The target is C4551_00965, a bacterial protein of the UPF0235 family, or possibly one domain of it. The site spans several strands, a helix and nearby loops, and the binder is a nanobody.

Target sequence: MGPPATFRVRARPGASRTEIAGFHGDALAVRLAAPPEKGRANRALLSFLATELRLRPSDLRIVAGSSSRDKIVEIRGLPHEELQRRLMALAGPPERR

Starting nanobody: QVQLQESGGGLVQAGGSLRLSCAASGNTSSIDTMGWYRQAPGKEREFVAGIKRDGSTKYADSVKGRFTISRDNAKNTVYLQMNSLKPEDTAVYYCAVDVGGRGRGSPGLIYWGQGTQVTVSS

The two are predicted to dock like this:
Amino acid sequence: MGPPATFRVRARPGASRTEIAGFHGDALAVRLAAPPEKGRANRALLSFLATELRLRPSDLRIVAGSSSRDKIVEIRGLPHEELQRRLMALAGPPERR
Amino acid sequence: QVQLQESGGGLVQAGGSLRLSCAASGNTSSIDTMGWYRQAPGKEREFVAGIKRDGSTKYADSVKGRFTISRDNAKNTVYLQMNSLKPEDTAVYYCAVDVGGRGRGSPGLIYWGQGTQVTVSS
């Protein structure tokens, strides 16, 4: 069991729908159909990511940037290489993986 | 995989100095940004300083003028010189490296050290 894996997220609340919006630099870009209130947006983000990454919400937490669009999310119970593969699959470029 | 080994934490009186070091090993060819975060009890992890391979630096406002980040690219080692320490600087300090990203649309992961305690007494 290695250490938890972490990755960067750029979150934009107040969107018309929740969706992966590709990458912003090295960060996964996510639009959220949630009010900009930080507690609600953060819960919506983690729930959405858990579903998309096939994890339980309890496997995810925000370790930095709770009040910022630029967040760091920690994943428990998933090896770093597998997380990277799943993230690539979610936000693949137009030339599909 | 990247492994990070931190050193240099400890107990120091206000006004004192400490120097933190963090050596990266393993698959280090993809490391561009190295840096330091800190976490005080009851608070989330916060950015302190970062340095890119090209030597460009960034600092949190709370440490500008007091802390200096540097790196030795040949040794894959990052340093944080902390001067004029204040009790507010007390935290666990974490080395962090960004391991990206195989070109366009590829996510990076952040690798962290185990943390080293810095305690500044008044």

Residues are numbered sequentially along each chain, not by an antibody scheme. At the start, the nanobody's CDR3 loop reaches the target's helix at His80 to Met88 and a strand at Thr6 and Arg8, while its framework meets the target's Val63 to Ser66 and Ile72.

All structures and outcomes here are computational predictions, and none has been measured in an experiment. Each round mutates the parent sequence, meaning the best design so far, and is judged against it.

## Round 1: positions 109, 110 and 111

Q: What happens when CDR3 takes Leu109 to Tyr, Ile110 to Tyr and Tyr111 to Ser?

A: The nanobody is far less likely to bind, by the model. In the parent sequence, Leu109 and Tyr111 rest against the target's His80, while Ile110 pairs its backbone with target Thr6 and lies against Arg8 and Ile72. The mutant cannot be placed reliably, so its contacts are unknown and no single mutation can be blamed.

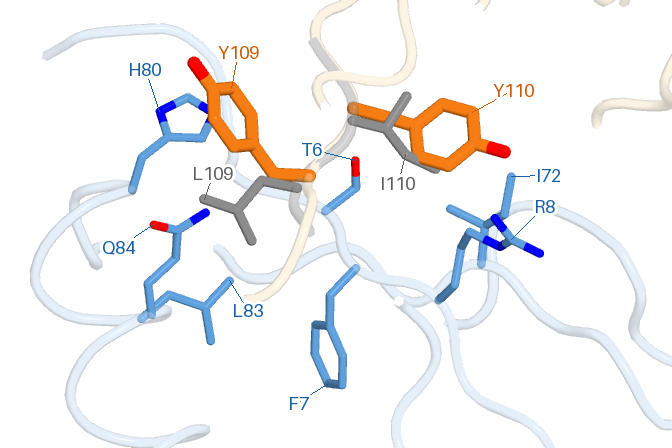
Leu109 to Tyr and Ile110 to Tyr near target Thr6, Arg8 and His80, with old side chains gray, new ones orange and target residues blue. In every panel, a dashed line is a polar contact in that particular model; only those that persist from model to model count as bonds in the text.

## Round 2: positions 98, 107 and 110

Q: How does CDR3 fare with Asp98 to Pro, Pro107 to Asp and Ile110 to Leu?

A: The predicted effect is strongly negative, and no dependable complex emerges. The mutations remove Asp98's salt bridge to the target's Arg8 and put a charge where Pro107 meets target Phe23, Leu87 and Met88. Burying a carboxylate among such oily residues is probably costly, though reshaping Ile110 may matter too.

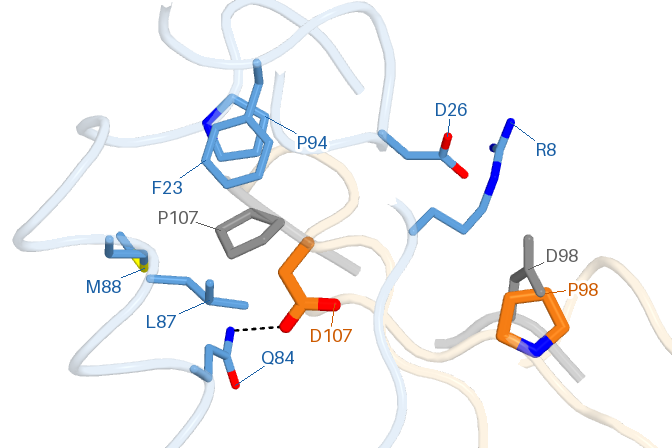
Pro107 to Asp and Asp98 to Pro, with target Arg8, Phe23, Leu87 and Met88.

## Round 3: positions 101, 106 and 111

Q: What about Gly101 to Ser, Ser106 to Gly and Tyr111 to Phe, all in CDR3?

A: The modelled interaction gets stronger, and all three enter the parent sequence. Position 101, previously without a steady partner, now grazes the target's Gln84 and Met88. Gly106 adds faint contact with target Gly25 and Asp26, and Phe111 keeps a ring against target His80. These small shifts do not reveal which mutation helps.

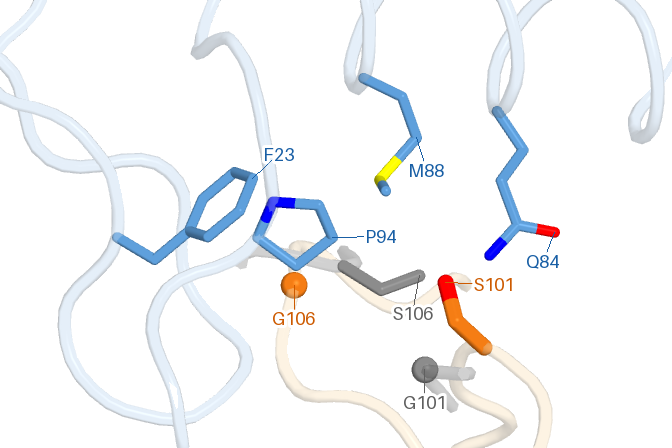
Ser106 to Gly and Gly101 to Ser, with target Phe23, Gln84 and Met88.

## Round 4: position 54

Q: What does Asp54 to Ser do in CDR2?

A: It is predicted to be harmless but brings no gain, so Asp54 stays. Neither side chain holds a lasting contact with the target, which probably explains why removing the charge matters so little.

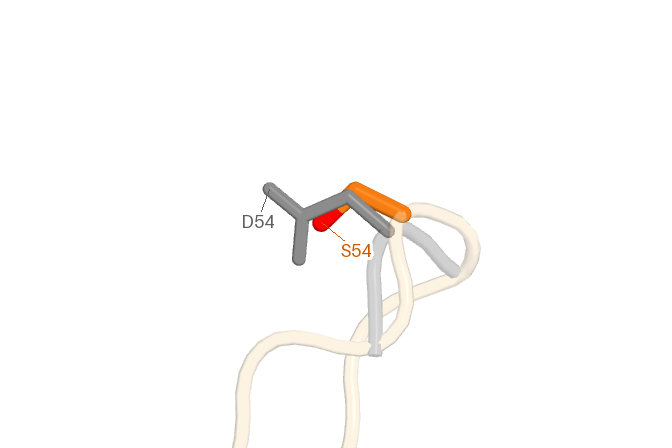
Asp54 to Ser, with no target residue near enough to draw.

## Round 5: positions 99, 106 and 110

Q: What follows from Val99 to Lys, Gly106 to Lys and Ile110 to Asp in CDR3?

A: Predicted binding is much weaker, with no trustworthy arrangement of the two proteins. Val99 and Gly106 only skim the target in the parent sequence, whereas Ile110 sits against target Arg8 and Ile72. Aspartate might suit the arginine, but is plausibly a poor neighbour for the isoleucine. Either lysine could also contribute.

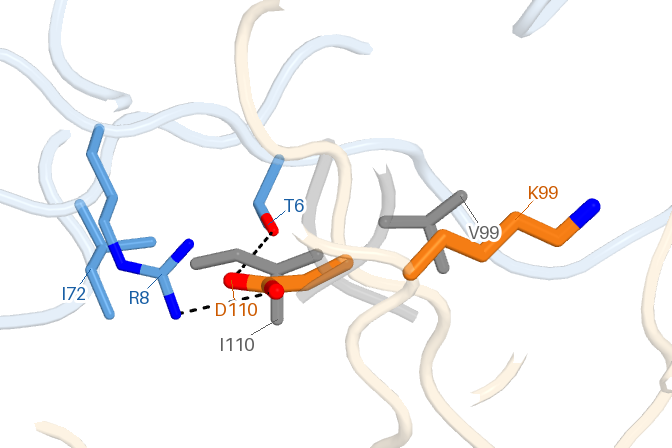
Ile110 to Asp and Val99 to Lys, with target Thr6, Arg8 and Ile72.

## Round 6: positions 100, 104 and 107

Q: Suppose CDR3 takes Gly100 to Leu, Arg104 to Leu and Pro107 to Ser?

A: This set is predicted to be very harmful. Leu100 finds no partner, although Leu104 gains contact with the target's Met88. Ser107 keeps target Phe23 and meets Asp26, but loses Leu87 and the backbone hydrogen bond to Gln84. The binder's Gly108 also loses its backbone bond to target Asp26. A small polar residue at 107 may anchor the loop poorly.

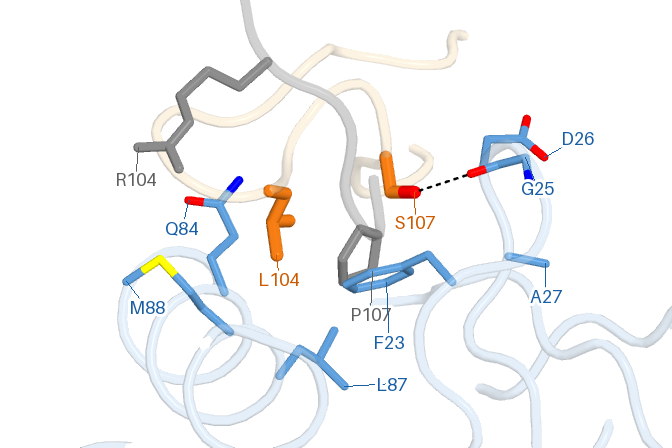
Pro107 to Ser and Arg104 to Leu, with target Phe23, Asp26, Leu87 and Met88.

## Round 7: position 111

Q: How does Phe111 to Ile, at the end of CDR3, compare?

A: The modelled interaction gets weaker, so Phe111 stays. Both side chains lie against the target's His80, and the binder's Trp112 even gains contact with target Thr6, so the contacts alone do not explain the drop. Perhaps a flat phenyl ring fits histidine better than a branched chain does.

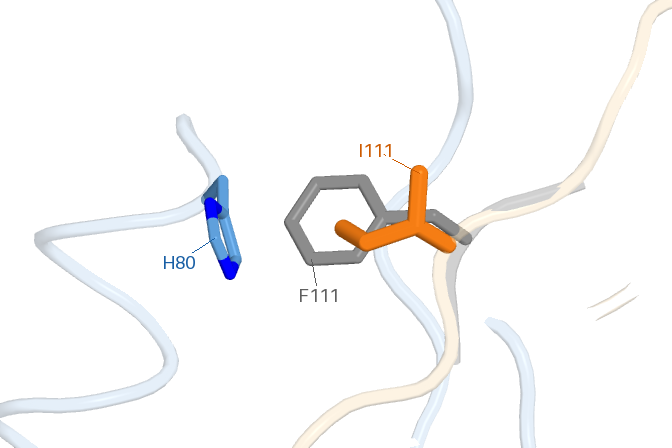
Phe111 to Ile beside target His80.

## Round 8: positions 101 and 105

Q: What comes of pairing Ser101 to Gly with Gly105 to Ile in CDR3?

A: The predicted effect is negative. Position 101 gives up its light touch on the target's Gln84 and Met88, while Ile105 merely brushes target Met88 and Pro94 and no longer reaches Phe23. The backbone bond from binder Gly108 to target Asp26 disappears, suggesting that the loop shifts.

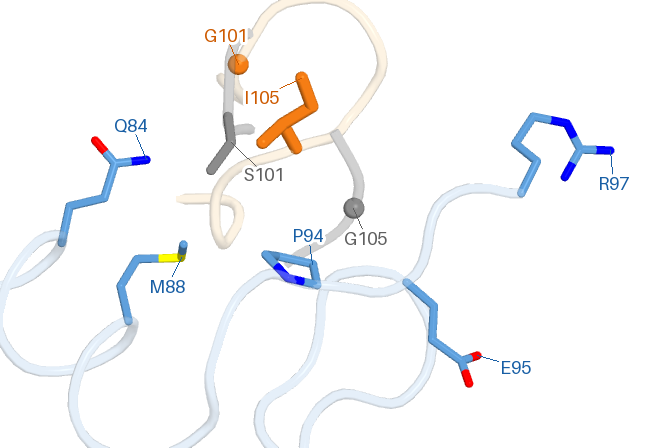
Gly105 to Ile and Ser101 to Gly, with target Gln84, Met88 and Pro94.

## Round 9: position 105

Q: And Gly105 to Arg, alone in the same loop?

A: Predicted binding is stronger, and Arg105 joins the parent sequence. Where glycine only grazes the target's Phe23, Met88 and Pro94, arginine settles against Phe23. No salt bridge appears, so the benefit likely comes from laying a long side chain with a flat, cationic tip beside an aromatic ring.

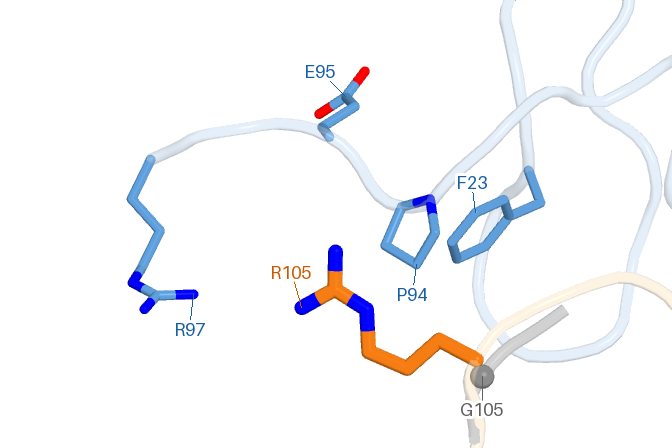
Gly105 to Arg, with target Phe23, Pro94 and Glu95.

## Round 10: positions 106 and 111

Q: Where do Gly106 to Asp and Phe111 to Trp in CDR3 lead?

A: By the model, this design is much less likely to bind. Trp111 still meets the target's His80, but position 106 trades faint contact with target Phe23, Gly25 and Asp26 for equally faint contact with Gln84 and Arg97. The binder's Pro107 also leaves target Ala91. Repulsion from the target's Asp26 may displace the loop, though tryptophan's bulk could share the blame.

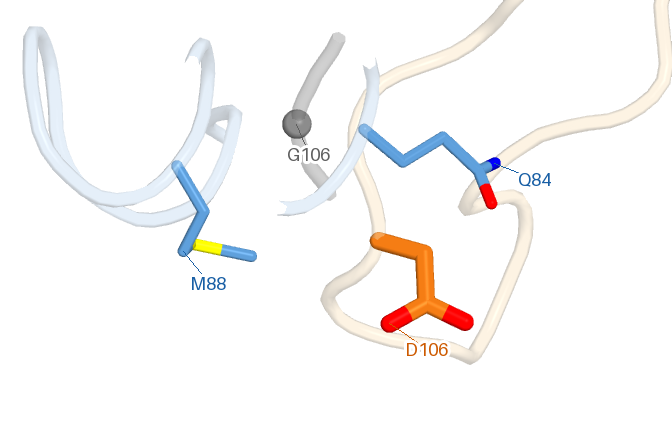
Gly106 to Asp near target Gln84 and Met88, with the old binder laid onto the new pose.

## Round 11: positions 107 and 109

Q: What is the effect of Pro107 to Val with Leu109 to Trp in CDR3?

A: The pair is predicted to be helpful, and both are carried forward. Val107 keeps the target's Phe23, Leu28 and Leu87, exchanging Ala91 for Phe7. Trp109 keeps target His80, Leu83 and Gln84, and its broad ring also reaches Ala5 and Phe7.

Elsewhere, binder Ser101 gains a hydrogen bond to target Asp26, as does binder Arg105 to the backbone of target Gly92, while binder Ile110 loses a bond to target Thr6 but keeps its backbone pairing. Fuller packing between the target's helix and strand probably explains the gain, but the credit cannot be divided between the mutations.

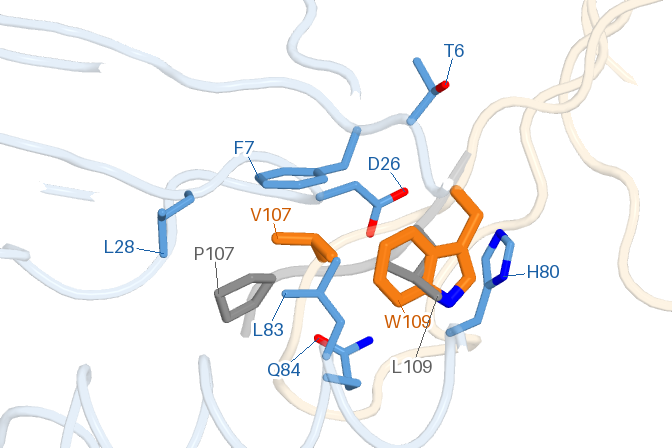
Pro107 to Val and Leu109 to Trp, with target Phe7, Leu28, His80 and Leu83.

## Round 12: position 106

Q: What does Gly106 to Asp do by itself in this CDR3?

A: The modelled interaction gets much weaker. Unlike glycine, Asp106 presses against the target's Gln84 and hydrogen bonds to it. Yet binder Val107 loses its backbone bond to that glutamine, and binder Arg105 loses its bond to target Gly92. Glycine seems to allow a loop shape that aspartate disturbs, so a new contact can cost more than it brings.

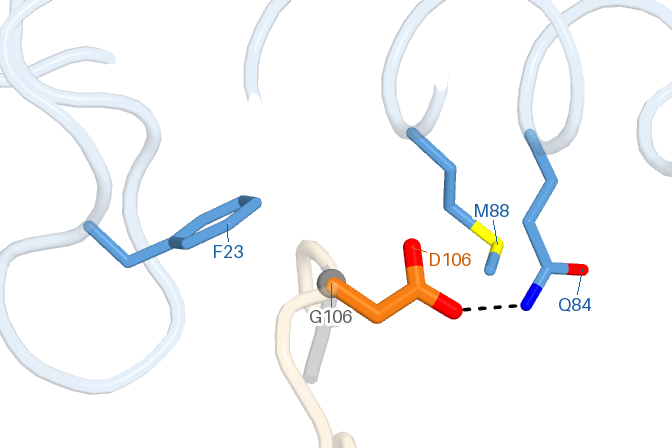
Gly106 to Asp, with target Phe23, Gln84 and Met88.

## Round 13: positions 98 and 105

Q: How do Asp98 to Gly and Arg105 to Ser in CDR3 turn out?

A: Predicted binding is far weaker. Gly98 cannot form the salt bridge to the target's Arg8, and Ser105 retains target Met88 but not Phe23, Pro94 or Gly92. In the binder's framework, Arg45 and Trp112 lose hydrogen bonds to target Val63 and Thr6 respectively, hinting that the whole nanobody sits differently.

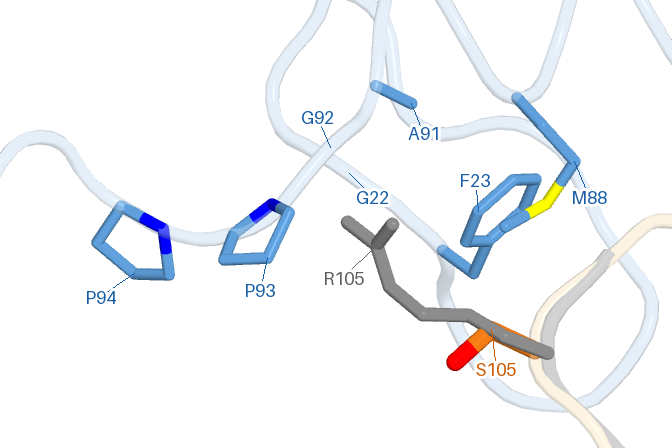
Arg105 to Ser, with target Phe23, Met88, Gly92 and Pro94.

## Round 14: positions 105 and 109

Q: What if CDR3 takes Arg105 to Ile and Trp109 to Leu?

A: The model predicts a large negative effect. Ile105 holds none of arginine's contacts, and Leu109 reaches only the target's His80 and Leu83. Binder Val107 slips off target Phe7 and Leu28, and binder Ser101 releases target Asp26. The bond that binder Ile110 regains with target Thr6 apparently cannot compensate.

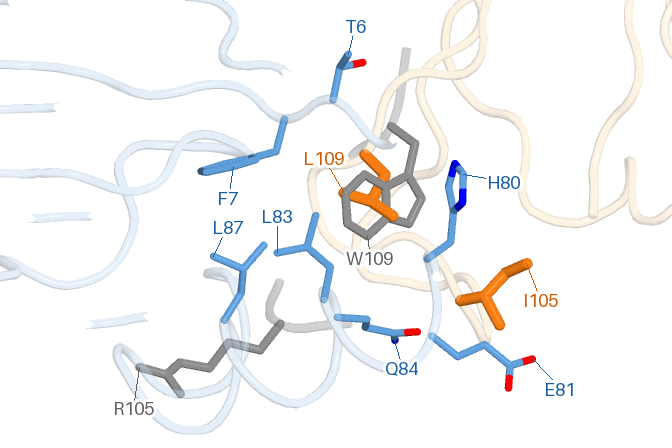
Trp109 to Leu and Arg105 to Ile, with target Phe7, His80 and Leu83.

## Round 15: positions 98, 108 and 111

Q: What do Asp98 to Asn, Gly108 to Arg and Phe111 to Leu do together in CDR3?

A: They are predicted to be very harmful. Arg108 keeps the backbone bond to the target's Asp26 and adds a salt bridge, while Leu111 reaches target Pro3 and Ala5 as well as His80. However, neutral Asn98 loses target Arg8, and binder Ser101 loses target Asp26. The original salt bridge may be worth more than the additions, though this round does not isolate it.

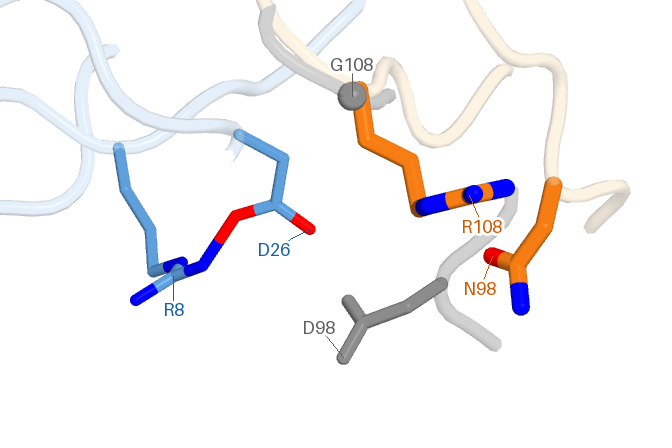
Gly108 to Arg and Asp98 to Asn, with target Arg8 and Asp26.

## Round 16: positions 98, 105 and 109

Q: How about Asp98 to Glu, Arg105 to Gly and Trp109 to Leu in CDR3?

A: The nanobody becomes far less likely to bind, by the model. Glu98 preserves the salt bridge to the target's Arg8 but brings its charge near target Asp26. Gly105 only brushes target Phe23 and Met88, and Leu109 loses target Ala5 and Phe7. Thinner packing and charge repulsion may both contribute.

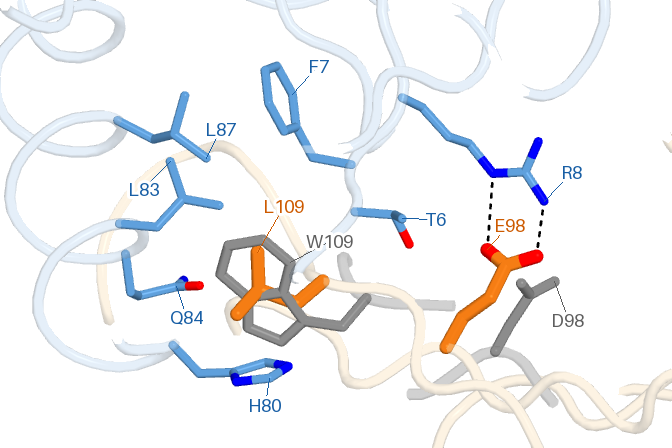
Trp109 to Leu and Asp98 to Glu, with target Phe7, Arg8 and His80.

## Round 17: positions 105, 107 and 110

Q: What results from Arg105 to Ile, Val107 to Ile and Ile110 to Asn in CDR3?

A: The predicted effect is sharply negative, and the complex is too uncertain to read. Judging from the parent sequence, the mutations remove arginine's reach across the target's Phe23 and Pro94, may crowd target Phe7 and Leu28, and put a polar amide beside target Ile72. Any of these could be responsible.

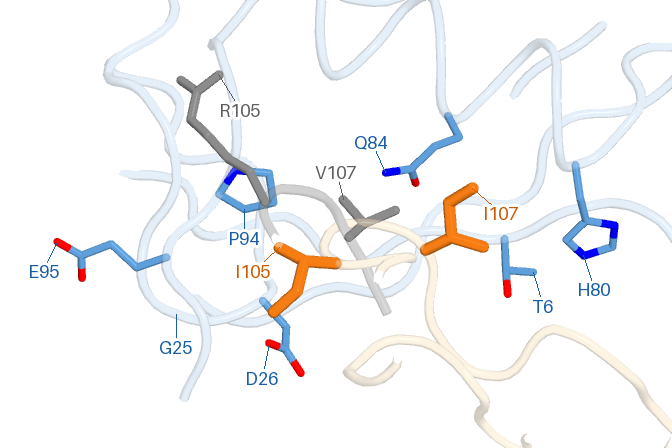
Val107 to Ile and Arg105 to Ile, with target Asp26, Gln84 and Pro94.

## Round 18: positions 105, 109 and 111

Q: What happens with Arg105 to Gly, Trp109 to Leu and Phe111 to Tyr, each restoring a starting CDR3 residue?

A: Predicted binding is much weaker, and the parent sequence stands. Tyr111 still lies against the target's His80, but Gly105 keeps just a trace of contact with target Met88, and Leu109 loses target Ala5, Phe7 and Gln84. The contacts point to 105 and 109 as the likelier causes.

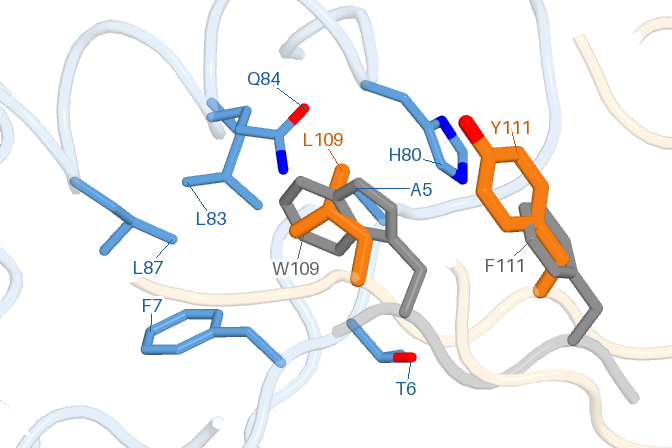
Trp109 to Leu and Phe111 to Tyr, with target Ala5, Phe7, His80 and Gln84.

## The resulting design

The best design is that of round 11, which the model finds far more likely to bind than the start. It carries Gly101 to Ser, Gly105 to Arg, Ser106 to Gly, Pro107 to Val, Leu109 to Trp and Tyr111 to Phe, and its interface is predicted with confidence.

Final nanobody: QVQLQESGGGLVQAGGSLRLSCAASGNTSSIDTMGWYRQAPGKEREFVAGIKRDGSTKYADSVKGRFTISRDNAKNTVYLQMNSLKPEDTAVYYCAVDVGSRGRRGVGWIFWGQGTQVTVSS

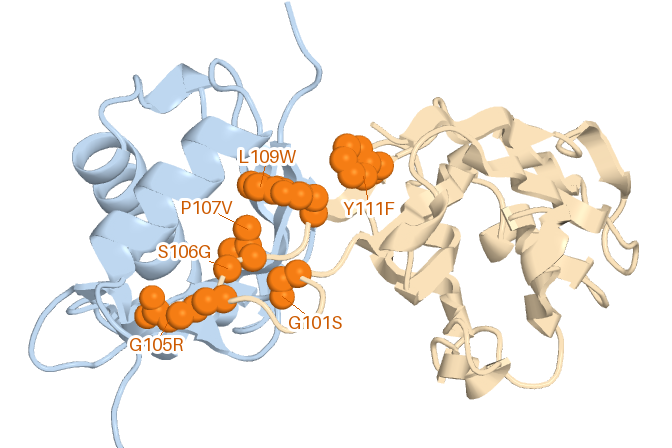
The whole final complex, with the target pale blue, the binder pale orange and side chains that differ from the start as orange spheres.

## What the target wants

The predictions favor a CDR3 that fills the largely hydrophobic surface between the target's helix and strands. That means a compact nonpolar residue at 107 against target Phe7, Phe23, Leu28 and Leu87, together with a broad aromatic at 109 reaching from target His80 to Ala5 and Phe7. Single mutations support arginine over glycine at 105, glycine over aspartate at 106, and phenylalanine over isoleucine at 111.

The predictions also favor keeping the binder's Asp98 opposite target Arg8 and its nonpolar Ile110 beside target Thr6 and Ile72, although these only ever change alongside other residues. Binder Ser101 and Gly108 hydrogen bond to target Asp26, and the framework's Tyr37, Glu44, Arg45 and Trp112, never mutated here, complete the interface.

The model argues against charged or polar residues at 107 and 110, an acid at 106, and shorter side chains at 105 and 109. It also cautions against adding a hydrogen bond or salt bridge at the expense of those that already hold the loop to the target.